The target is a DUF3168 domain-containing protein from Bacillus, and the binder is a 63-residue miniprotein.

Target sequence: MRDLHKEIKQALENNQELVQLLGGKRIGRLFFDGDKKSPYITFSEVNNQDGDFVDDEVYTSVLLYQIDIWSKKPIAMQCKKEVDKVMKSLGFTRFSTADLYEPDTGIHHYGMRYRTKIRLYEGE
Starting binder sequence: NELEEQLDFLEFDLKMYEKGIKRLKKSDSDKDKKELKHAIKRYNAAKKLYERIKKEYEKELAQ

Modelled complex:
Amino acid sequence: MRDLHKEIKQALENNQELVQLLGGKRIGRLFFDGDKKSPYITFSEVNNQDGDFVDDEVYTSVLLYQIDIWSKKPIAMQCKKEVDKVMKSLGFTRFSTADLYEPDTGIHHYGMRYRTKIRLYEGE
Amino acid sequence: NELEEQLDFLEFDLKMYEKGIKRLKKSDSDKDKKELKHAIKRYNAAKKLYERIKKEYEKELAQ
């Protein structure tokens, strides 16, 4: 079974436009371990399913990731655009989004879900 | 449906908050004890938002 945790984190951190928008490499898997006054990104594997089979053996996996942008400011389009560029460069397709606002904390939450298929036989 | 998508995202986020809280509870560091307090506050606020949206969704289904 394969994942893309390191690839996603590195690609997001290597996008200079995104890093500038966040005010640093403010990206974590599952959680962000820093102050939360400035915007930050978390990402998580939502699902990892068997894809195609060859001779009754799994040949590919379908991976689903959720990318969340957290911000006290109503910033959306610029950060979303840069995240989308990174995820597309990794072969992902965006299939779902949600914009949320949490009144008790004043936090804007911009969620995006991405799907891709990866080969297993060469890179196990 | 916009409300369904919002609920699906929040359900997943609440699960991630729970995982983070469990990790922080296992730590003895003073830094993580402070972070735990903030994580619980954030979890409770997200859960409150989830319940509010869920009630709105159920109300729409009843119509």

Every structure and every binding effect described here is computed, not measured.

### Candidate 1: positions 5, 6, 46 and 48

Four edits go into the starting binder together: Glu5 to Asp and Gln6 to Trp on helix 1, Ala46 to Asp and Lys48 to Phe on helix 2. The parent has no trustworthy predicted placement on the target, so no old contacts can be listed. Tell me plainly whether this set helps or harms the binder's binding.

Prediction: Harms. The candidate has no reliable placement either, so the contacts cannot explain the drop. The starting binder remains the parent.

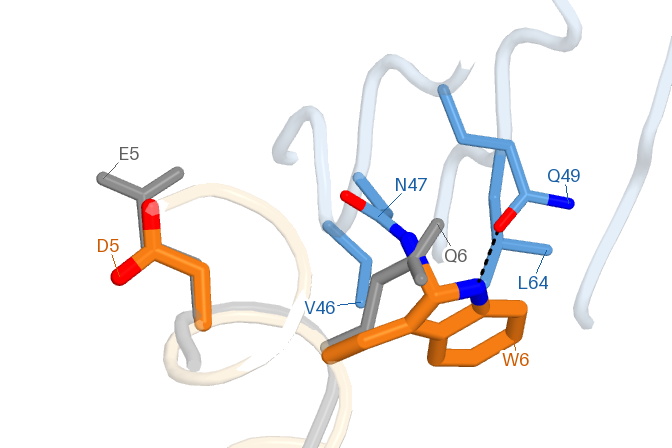
Binder edits Gln6 to Trp and Glu5 to Asp, old side chains gray and new ones orange, with target residues Val46, Asn47, Gln49 and Leu64 in blue and the old binder laid onto the new pose. The close-ups each come from a single predicted structure, whose polar contacts are dashed; the text follows the consensus of the predictions, so the two can differ.

### Candidate 2: position 13

One edit on helix 1: Asp13 to Thr. What Asp13 touches is unknown, since the parent still lacks a dependable pose. Is binding to the target worse or better with Asp13 to Thr?

Prediction: Better, by a large margin. A confident pose now appears, with the binder's Thr13 against the target's Trp70. A likely reason is that a small, uncharged side chain suits an aromatic neighbour better than a negative charge does. Thr13 is carried forward in the new parent.

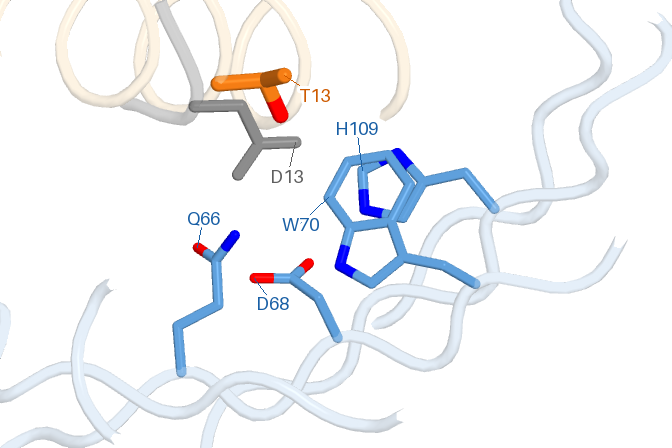
Binder edit Asp13 to Thr, with target residues Gln66, Asp68, Trp70 and His109.

### Candidate 3: position 54

One edit on helix 2: Lys54 to Leu. In the parent, Lys54 has no lasting contact with the target. Could you be kind and say whether the binder then attaches to the target better than before?

Prediction: No, about as before. Leu54 finds no steady partner either. The binder's Tyr17 loses its packing against the target's Trp70, yet the ranking hardly moves. The likely reason is simply that position 54 lies away from the contact surface. The parent stays the same, with Lys54.

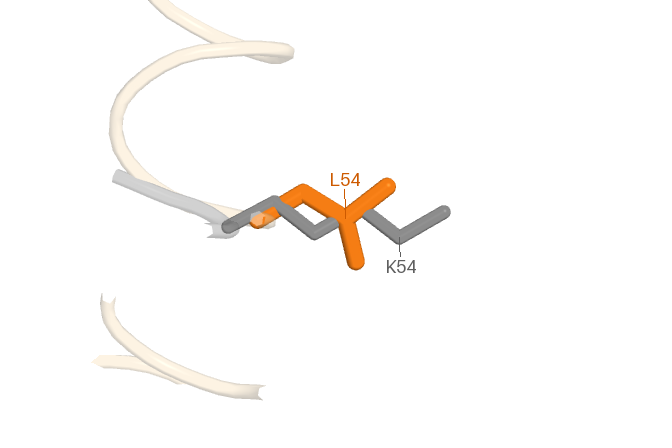
Binder edit Lys54 to Leu, with no target residue close enough to be drawn.

### Candidate 4: position 49

One edit on helix 2: Leu49 to Ile. Leu49 rests against the target's Glu102. Would you expect this change between two greasy side chains of equal size to destabilise the binder–target complex?

Prediction: Yes, the complex is likely destabilised. Ile49 keeps Glu102 and adds Pro103, but other contacts change. The binder's Asp8 trades its salt bridge with the target's Arg113 for a backbone hydrogen bond to the same residue, and Lys48 leaves the target's Asp104. Losing that charge pairing may outweigh the extra packing. Leu49 stays in the parent.

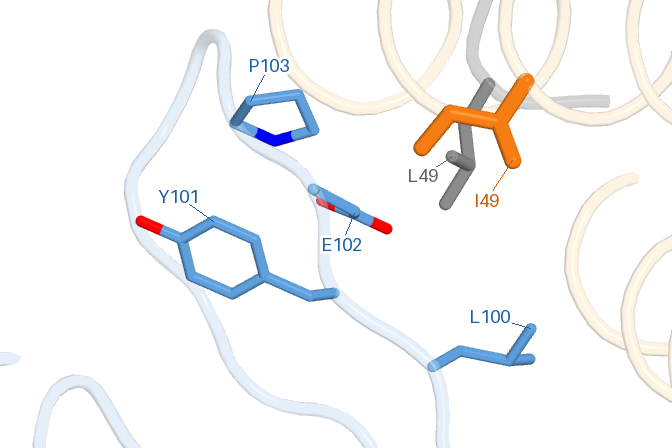
Binder edit Leu49 to Ile, with target residues Leu100, Tyr101, Glu102 and Pro103.

### Candidate 5: positions 5, 9 and 49

Three edits: Glu5 to Tyr, Phe9 to Met and Leu49 to Pro. Glu5 only grazes the target's Ser96, Thr97 and Ala98. Phe9 is far busier, packing on Gln66, Ser96, Thr97, Ala98, Gly111, Met112 and Arg113. Leu49 sits on Glu102. Could I trouble you to assess whether the trio turns this into a better or a worse binder?

Prediction: A much worse binder. The confident pose disappears, so there are no new contacts to compare. Proline tends to disrupt helices, which may contribute, but the three edits cannot be separated. The parent is unchanged.

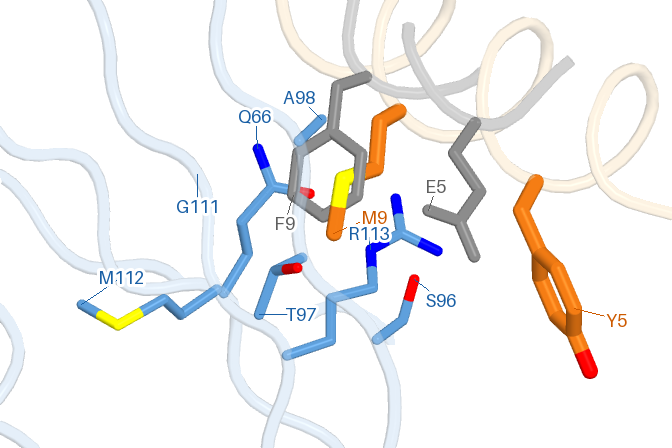
Binder edits Phe9 to Met and Glu5 to Tyr, with target residues Gln66, Ser96, Thr97, Ala98, Gly111, Met112 and Arg113.

### Candidate 6: position 9

One edit: Phe9 to Tyr, which adds a single hydroxyl to the ring that packs across those same seven target residues. Good or bad for binding?

Prediction: Bad. Tyr9 gains hydrogen bonds to the backbone of the target's Ser96 and Arg113 and to the Ser96 side chain. It gives up packing on Ser96 and Met112, and the binder's Met16 loses the target's Leu30. The likely reason is that a polar group fits poorly in a mostly packed site, and its hydrogen bonds don't repay the cost. Phe9 stays.

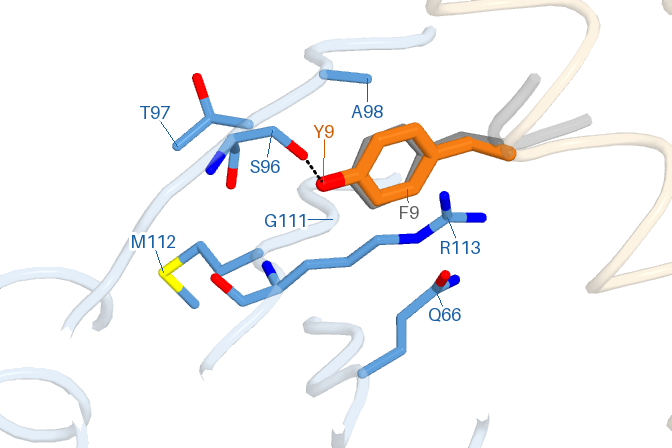
Binder edit Phe9 to Tyr, with target residues Gln66, Ser96, Thr97, Ala98, Gly111, Met112 and Arg113.

### Candidate 7: positions 19, 20 and 45

Three edits: Lys19 to Ala, Gly20 to Ile and Ala45 to Arg. Lys19 packs on the target's Phe31, Gly20 merely brushes it, and Ala45 is at the edge of Glu102, Asp104 and Thr105. Tell me plainly whether the trio helps or harms the binder's binding.

Prediction: Helps. The pose shifts. Ala19 loses its contact, Ile20 packs on the target's Leu30, and Arg45 packs on Glu102 and forms a salt bridge with it. Phe9 gains a backbone hydrogen bond to Arg113, and Thr13 a hydrogen bond to Gln66, while Asp8 loses its salt bridge with Arg113. Opposite charges meeting at Glu102 probably help, though no single edit is isolated. All three join the parent.

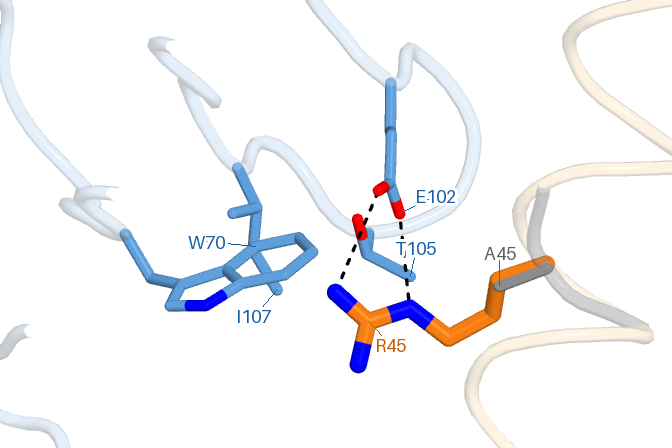
Binder edit Ala45 to Arg, with target residues Trp70, Glu102, Thr105 and Ile107 and the old binder laid onto the new pose.

### Candidate 8: positions 6, 9, 20 and 49

Four edits: Gln6 to Met, Phe9 to Leu, Ile20 to Leu and Leu49 to Met. Gln6 hydrogen-bonds to the backbone of the target's Asp99 and packs on Leu100. Phe9 fills its usual site, Ile20 packs on Leu30, and Leu49 on Leu100 and Glu102. Is binding to the target worse or better with all four?

Prediction: Worse, by a wide margin, with no confident pose left. Met6 cannot replace the hydrogen bonding of a Gln side chain, and Leu9 lacks an aromatic ring. Either may matter, but the group hides each share. The parent is kept.

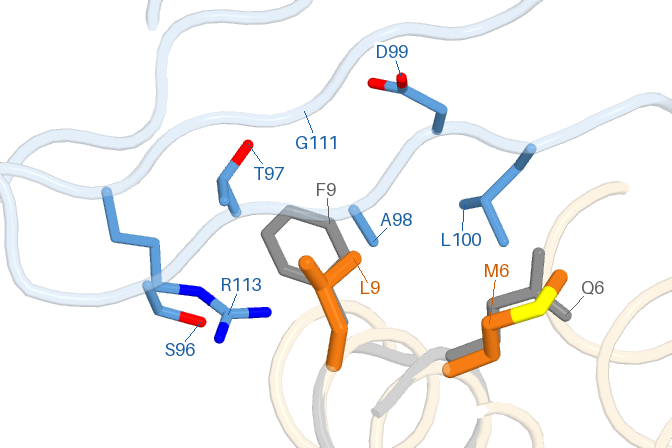
Binder edits Phe9 to Leu and Gln6 to Met, with target residues Ser96, Thr97, Ala98, Asp99, Leu100, Gly111 and Arg113 and the variant laid onto the parent's pose.

### Candidate 9: positions 9, 10, 12 and 35

Four edits: Phe9 to Val, Leu10 to Pro, Phe12 to Leu and Glu35 to Arg. Besides Phe9's broad contact, Leu10 packs on the target's Leu100, Phe12 on Val46 and Arg113, and Glu35 on Leu30 and Phe31 while pairing with Arg29. Could you be kind and say whether the binder then attaches to the target better than before?

Prediction: No, it attaches far less well. The pose shifts. Val9 reaches only Ala98, Leu100 and Gly111, and Gln6 loses both of its contacts. Arg35 finds a new salt bridge with Asp33, and Asp8 regains one with Arg113. The small Val probably covers too little surface, though the other edits may share the blame. The parent is unchanged.

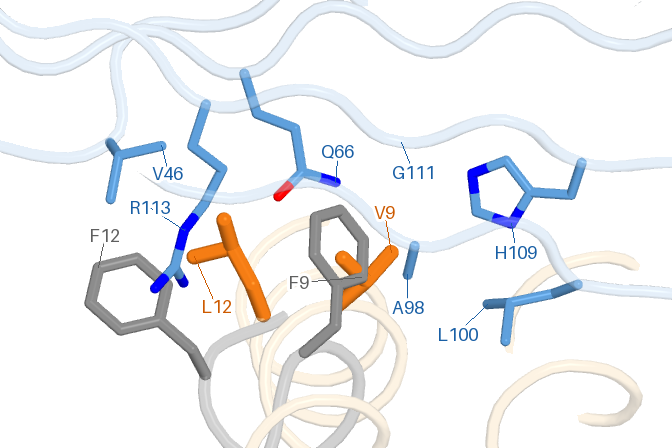
Binder edits Phe9 to Val and Phe12 to Leu, with target residues Val46, Gln66, Ala98, Leu100, His109, Gly111 and Arg113.

### Candidate 10: positions 5, 12, 42 and 48

Four edits: Glu5 to Asn, Phe12 to Pro, Arg42 to Phe and Lys48 to Ile. Glu5 has no steady contact, and Phe12 packs on the target's Val46 and Arg113. Arg42 hydrogen-bonds to Tyr40 and to the backbone of Leu30, and packs on Trp70. Lys48 pairs with Asp104. Would you expect the set to destabilise the binder–target complex?

Prediction: No, the complex is likely stabilised. Asn5 hydrogen-bonds to the backbone of Thr97, and Phe42 packs on Phe31 and Trp70. Pro12 keeps only Arg113, and Ile48 just grazes Asp104. An aromatic ring beside two aromatic target residues is a plausible gain, but the edits arrive together. All four enter the parent.

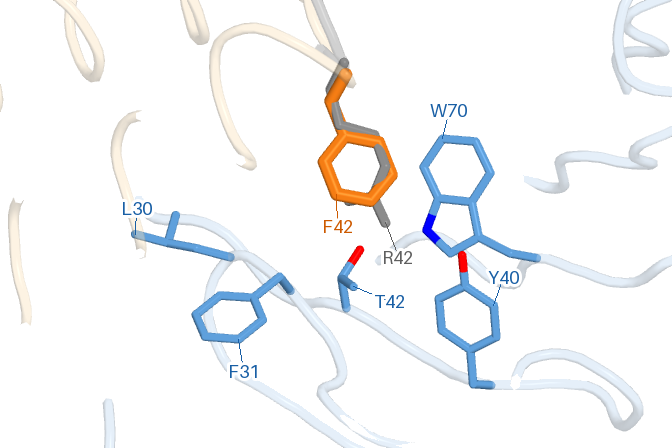
Binder edit Arg42 to Phe, with target residues Leu30, Phe31, Tyr40, Thr42 and Trp70.

### Candidate 11: positions 9, 12, 13 and 20

Four edits: Phe9 to Asn, Pro12 to Glu, Thr13 to Gln and Ile20 to Thr. Phe9 holds its wide packing and its backbone hydrogen bond to the target's Arg113. Pro12 packs on Arg113, Thr13 hydrogen-bonds to Gln66 and Arg113, and Ile20 packs on Leu30. Could I trouble you to assess whether this makes a better or a worse binder?

Prediction: A far worse binder, without a confident pose. Swapping greasy side chains for polar ones at positions 9 and 20 probably costs packing, but no edit can be singled out. The parent stands.

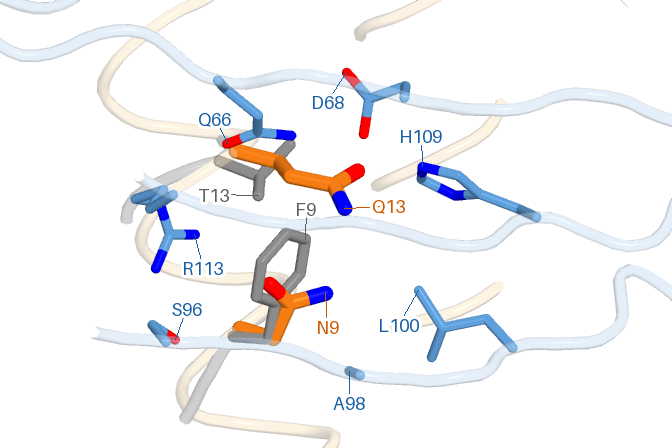
Binder edits Phe9 to Asn and Thr13 to Gln, with target residues Gln66, Asp68, Ser96, Ala98, Leu100, His109 and Arg113 and the variant laid onto the parent's pose.

### Candidate 12: positions 5, 10 and 12

Three edits on helix 1: Asn5 to Val, Leu10 to Met and Pro12 to Gln. Asn5 hydrogen-bonds to the backbone of the target's Thr97, Leu10 packs on Leu100, and Pro12 on Arg113. Good or bad for binding?

Prediction: Bad, strongly so. Val5 cannot make that side-chain hydrogen bond and only skims Thr97. Met10 still packs on Leu100, Gln12 hardly meets Arg113, and Phe42 loses Phe31. The missing hydrogen bond is one likely factor among three edits. The parent stays.

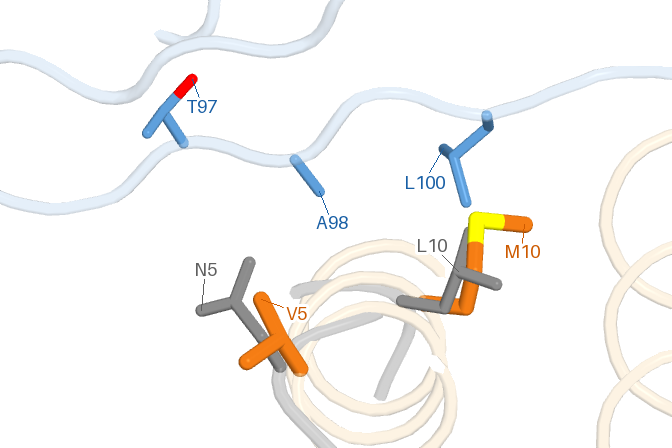
Binder edits Asn5 to Val and Leu10 to Met, with target residues Thr97, Ala98 and Leu100.

### Candidate 13: positions 10, 31 and 53

Three edits: Leu10 to Asn, Lys31 to Arg and Ile53 to Val. Leu10 packs on the target's Leu100, which Ile53 also lightly touches. Lys31 sits near Arg29, positive beside positive. Tell me plainly whether the trio helps or harms the binder's binding.

Prediction: Harms, severely. Asn10 scarcely meets Leu100, Val53 loses it, and Arg31 leaves the like charges facing each other. Arg45 and Leu49 also stop packing on Glu102. A polar Asn is probably a poor partner for a greasy Leu, though the trio blurs the cause. The parent is unchanged.

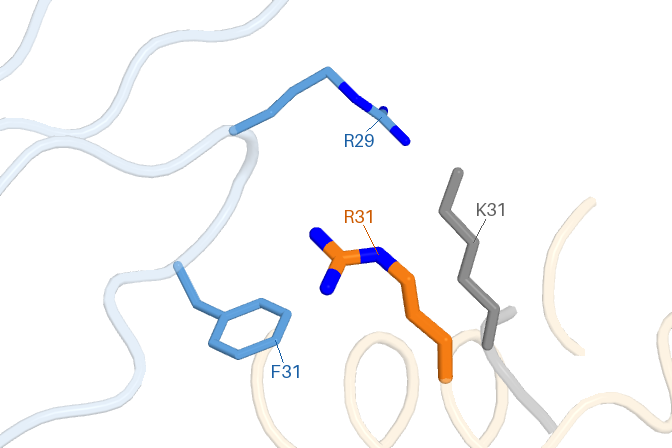
Binder edit Lys31 to Arg, with target residues Arg29 and Phe31.

### Candidate 14: positions 9, 19 and 52

Three edits: Phe9 to Met, Ala19 to Gln and Arg52 to Leu. Phe9 is in its broad site, Ala19 has no steady contact, and Arg52 packs on the target's Pro103 and pairs with Asp104. Is binding to the target worse or better now?

Prediction: Worse, and by a lot; the confident pose is lost. Leu52 cannot form a salt bridge and Met9 has no ring, so either could contribute. The parent remains.

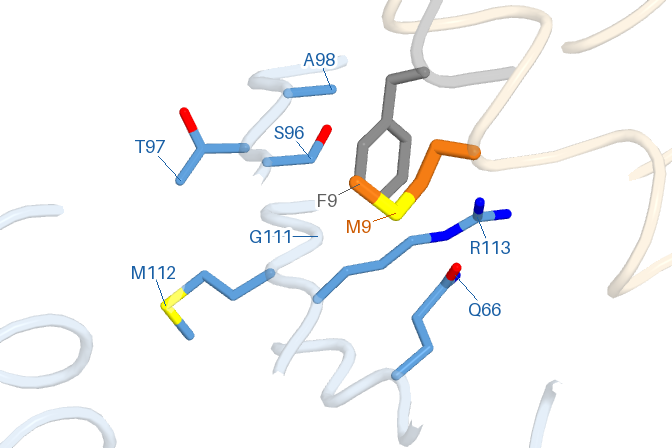
Binder edit Phe9 to Met, with target residues Gln66, Ser96, Thr97, Ala98, Gly111, Met112 and Arg113.

### Candidate 15: positions 9, 17 and 34

Three edits: Phe9 to Tyr, Tyr17 to Lys and Lys34 to His. Tyr17 lightly touches the target's Asp68 and Trp70, while Lys34 packs on Phe31 and pairs with Asp33. Could you be kind and say whether the binder then attaches to the target better than before?

Prediction: No, it attaches much less well. Tyr9 gains hydrogen bonds to Gln66, Asp68 and the backbone of Met112, and His34 hydrogen-bonds to Asp33. Yet Glu35 loses its salt bridge with Arg29, and Met16 leaves Gln66. Lost charge pairing may explain part of the fall. The parent keeps its place.

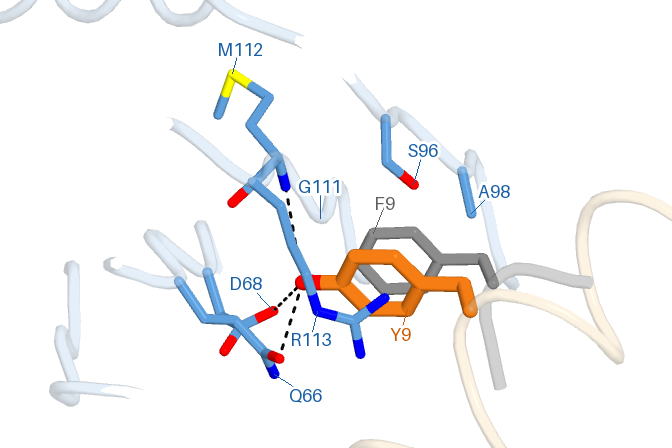
Binder edit Phe9 to Tyr, with target residues Gln66, Asp68, Ser96, Ala98, Gly111, Met112 and Arg113.

### Candidate 16: positions 10, 12 and 38

Three edits: Leu10 to Trp, Pro12 to Gly and His38 to Phe. Leu10 packs on the target's Leu100, Pro12 on Arg113 and His38 on Phe31. Would you expect the trio to destabilise the binder–target complex?

Prediction: Yes, the complex is likely strongly destabilised. Trp10 reaches Ala98, Leu100 and His109, and Phe38 keeps Phe31. But Gln6 loses Leu100, Met16 loses Ser44, and Phe42 loses Phe31. The bulky Trp may crowd its neighbours, though this is not isolated.

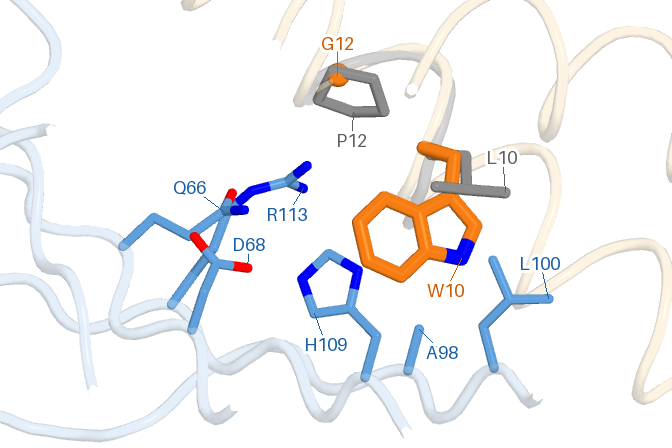
Binder edits Leu10 to Trp and Pro12 to Gly, with target residues Gln66, Asp68, Ala98, Leu100, His109 and Arg113.

### What this target wants from a binder

The best design overall is candidate 10, predicted to bind far better than the starting binder.

Final binder sequence: NELENQLDFLEPTLKMYEAIIKRLKKSDSDKDKKELKHAIKFYNRAKILYERIKKEYEKELAQ

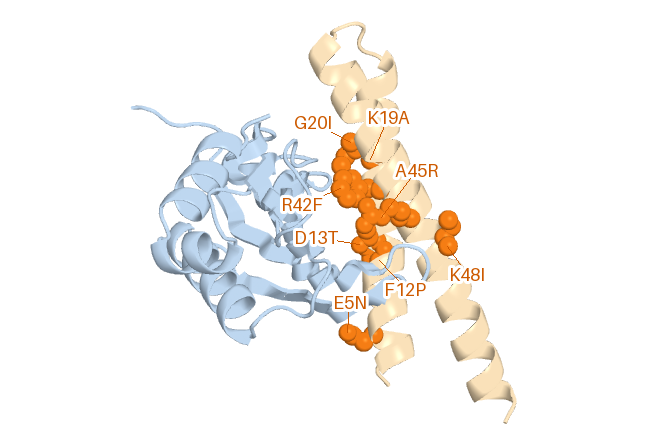
The whole final complex, target pale blue and binder pale orange, with side chains that differ from the start as orange spheres.

The predictions favor an aromatic, non-polar Phe at binder position 9, against the target's Gln66, Ser96 to Ala98 and Gly111 to Arg113. Tyr is worse there on its own, and Met, Leu, Val and Asn appear only in losing groups. Leu49 is also favored: Ile alone is worse. Thr13 is clearly preferred to Asp.

Other lessons are less certain because edits came together. Leu10 suits the target's Leu100; Pro, Met, Asn and Trp all sit in losing groups. Ile20 near Leu30, and Phe42 near Phe31 and Trp70, arrived in winning groups. So did Asn5, which hydrogen-bonds to the backbone of Thr97, and Pro12, beside Arg113.

Charge should be matched across the interface: Lys34 to Asp33, Glu35 to Arg29, Arg45 to Glu102 and Arg52 to Asp104. Binder residues Arg23 and Lys31 still sit near the positive Arg29, an unresolved weakness.

The predictions advise against polar or smaller side chains at position 9, and against giving up several established contacts at once. Extra hydrogen bonds or a bigger ring do not guarantee a gain. Position 54 seems free to vary.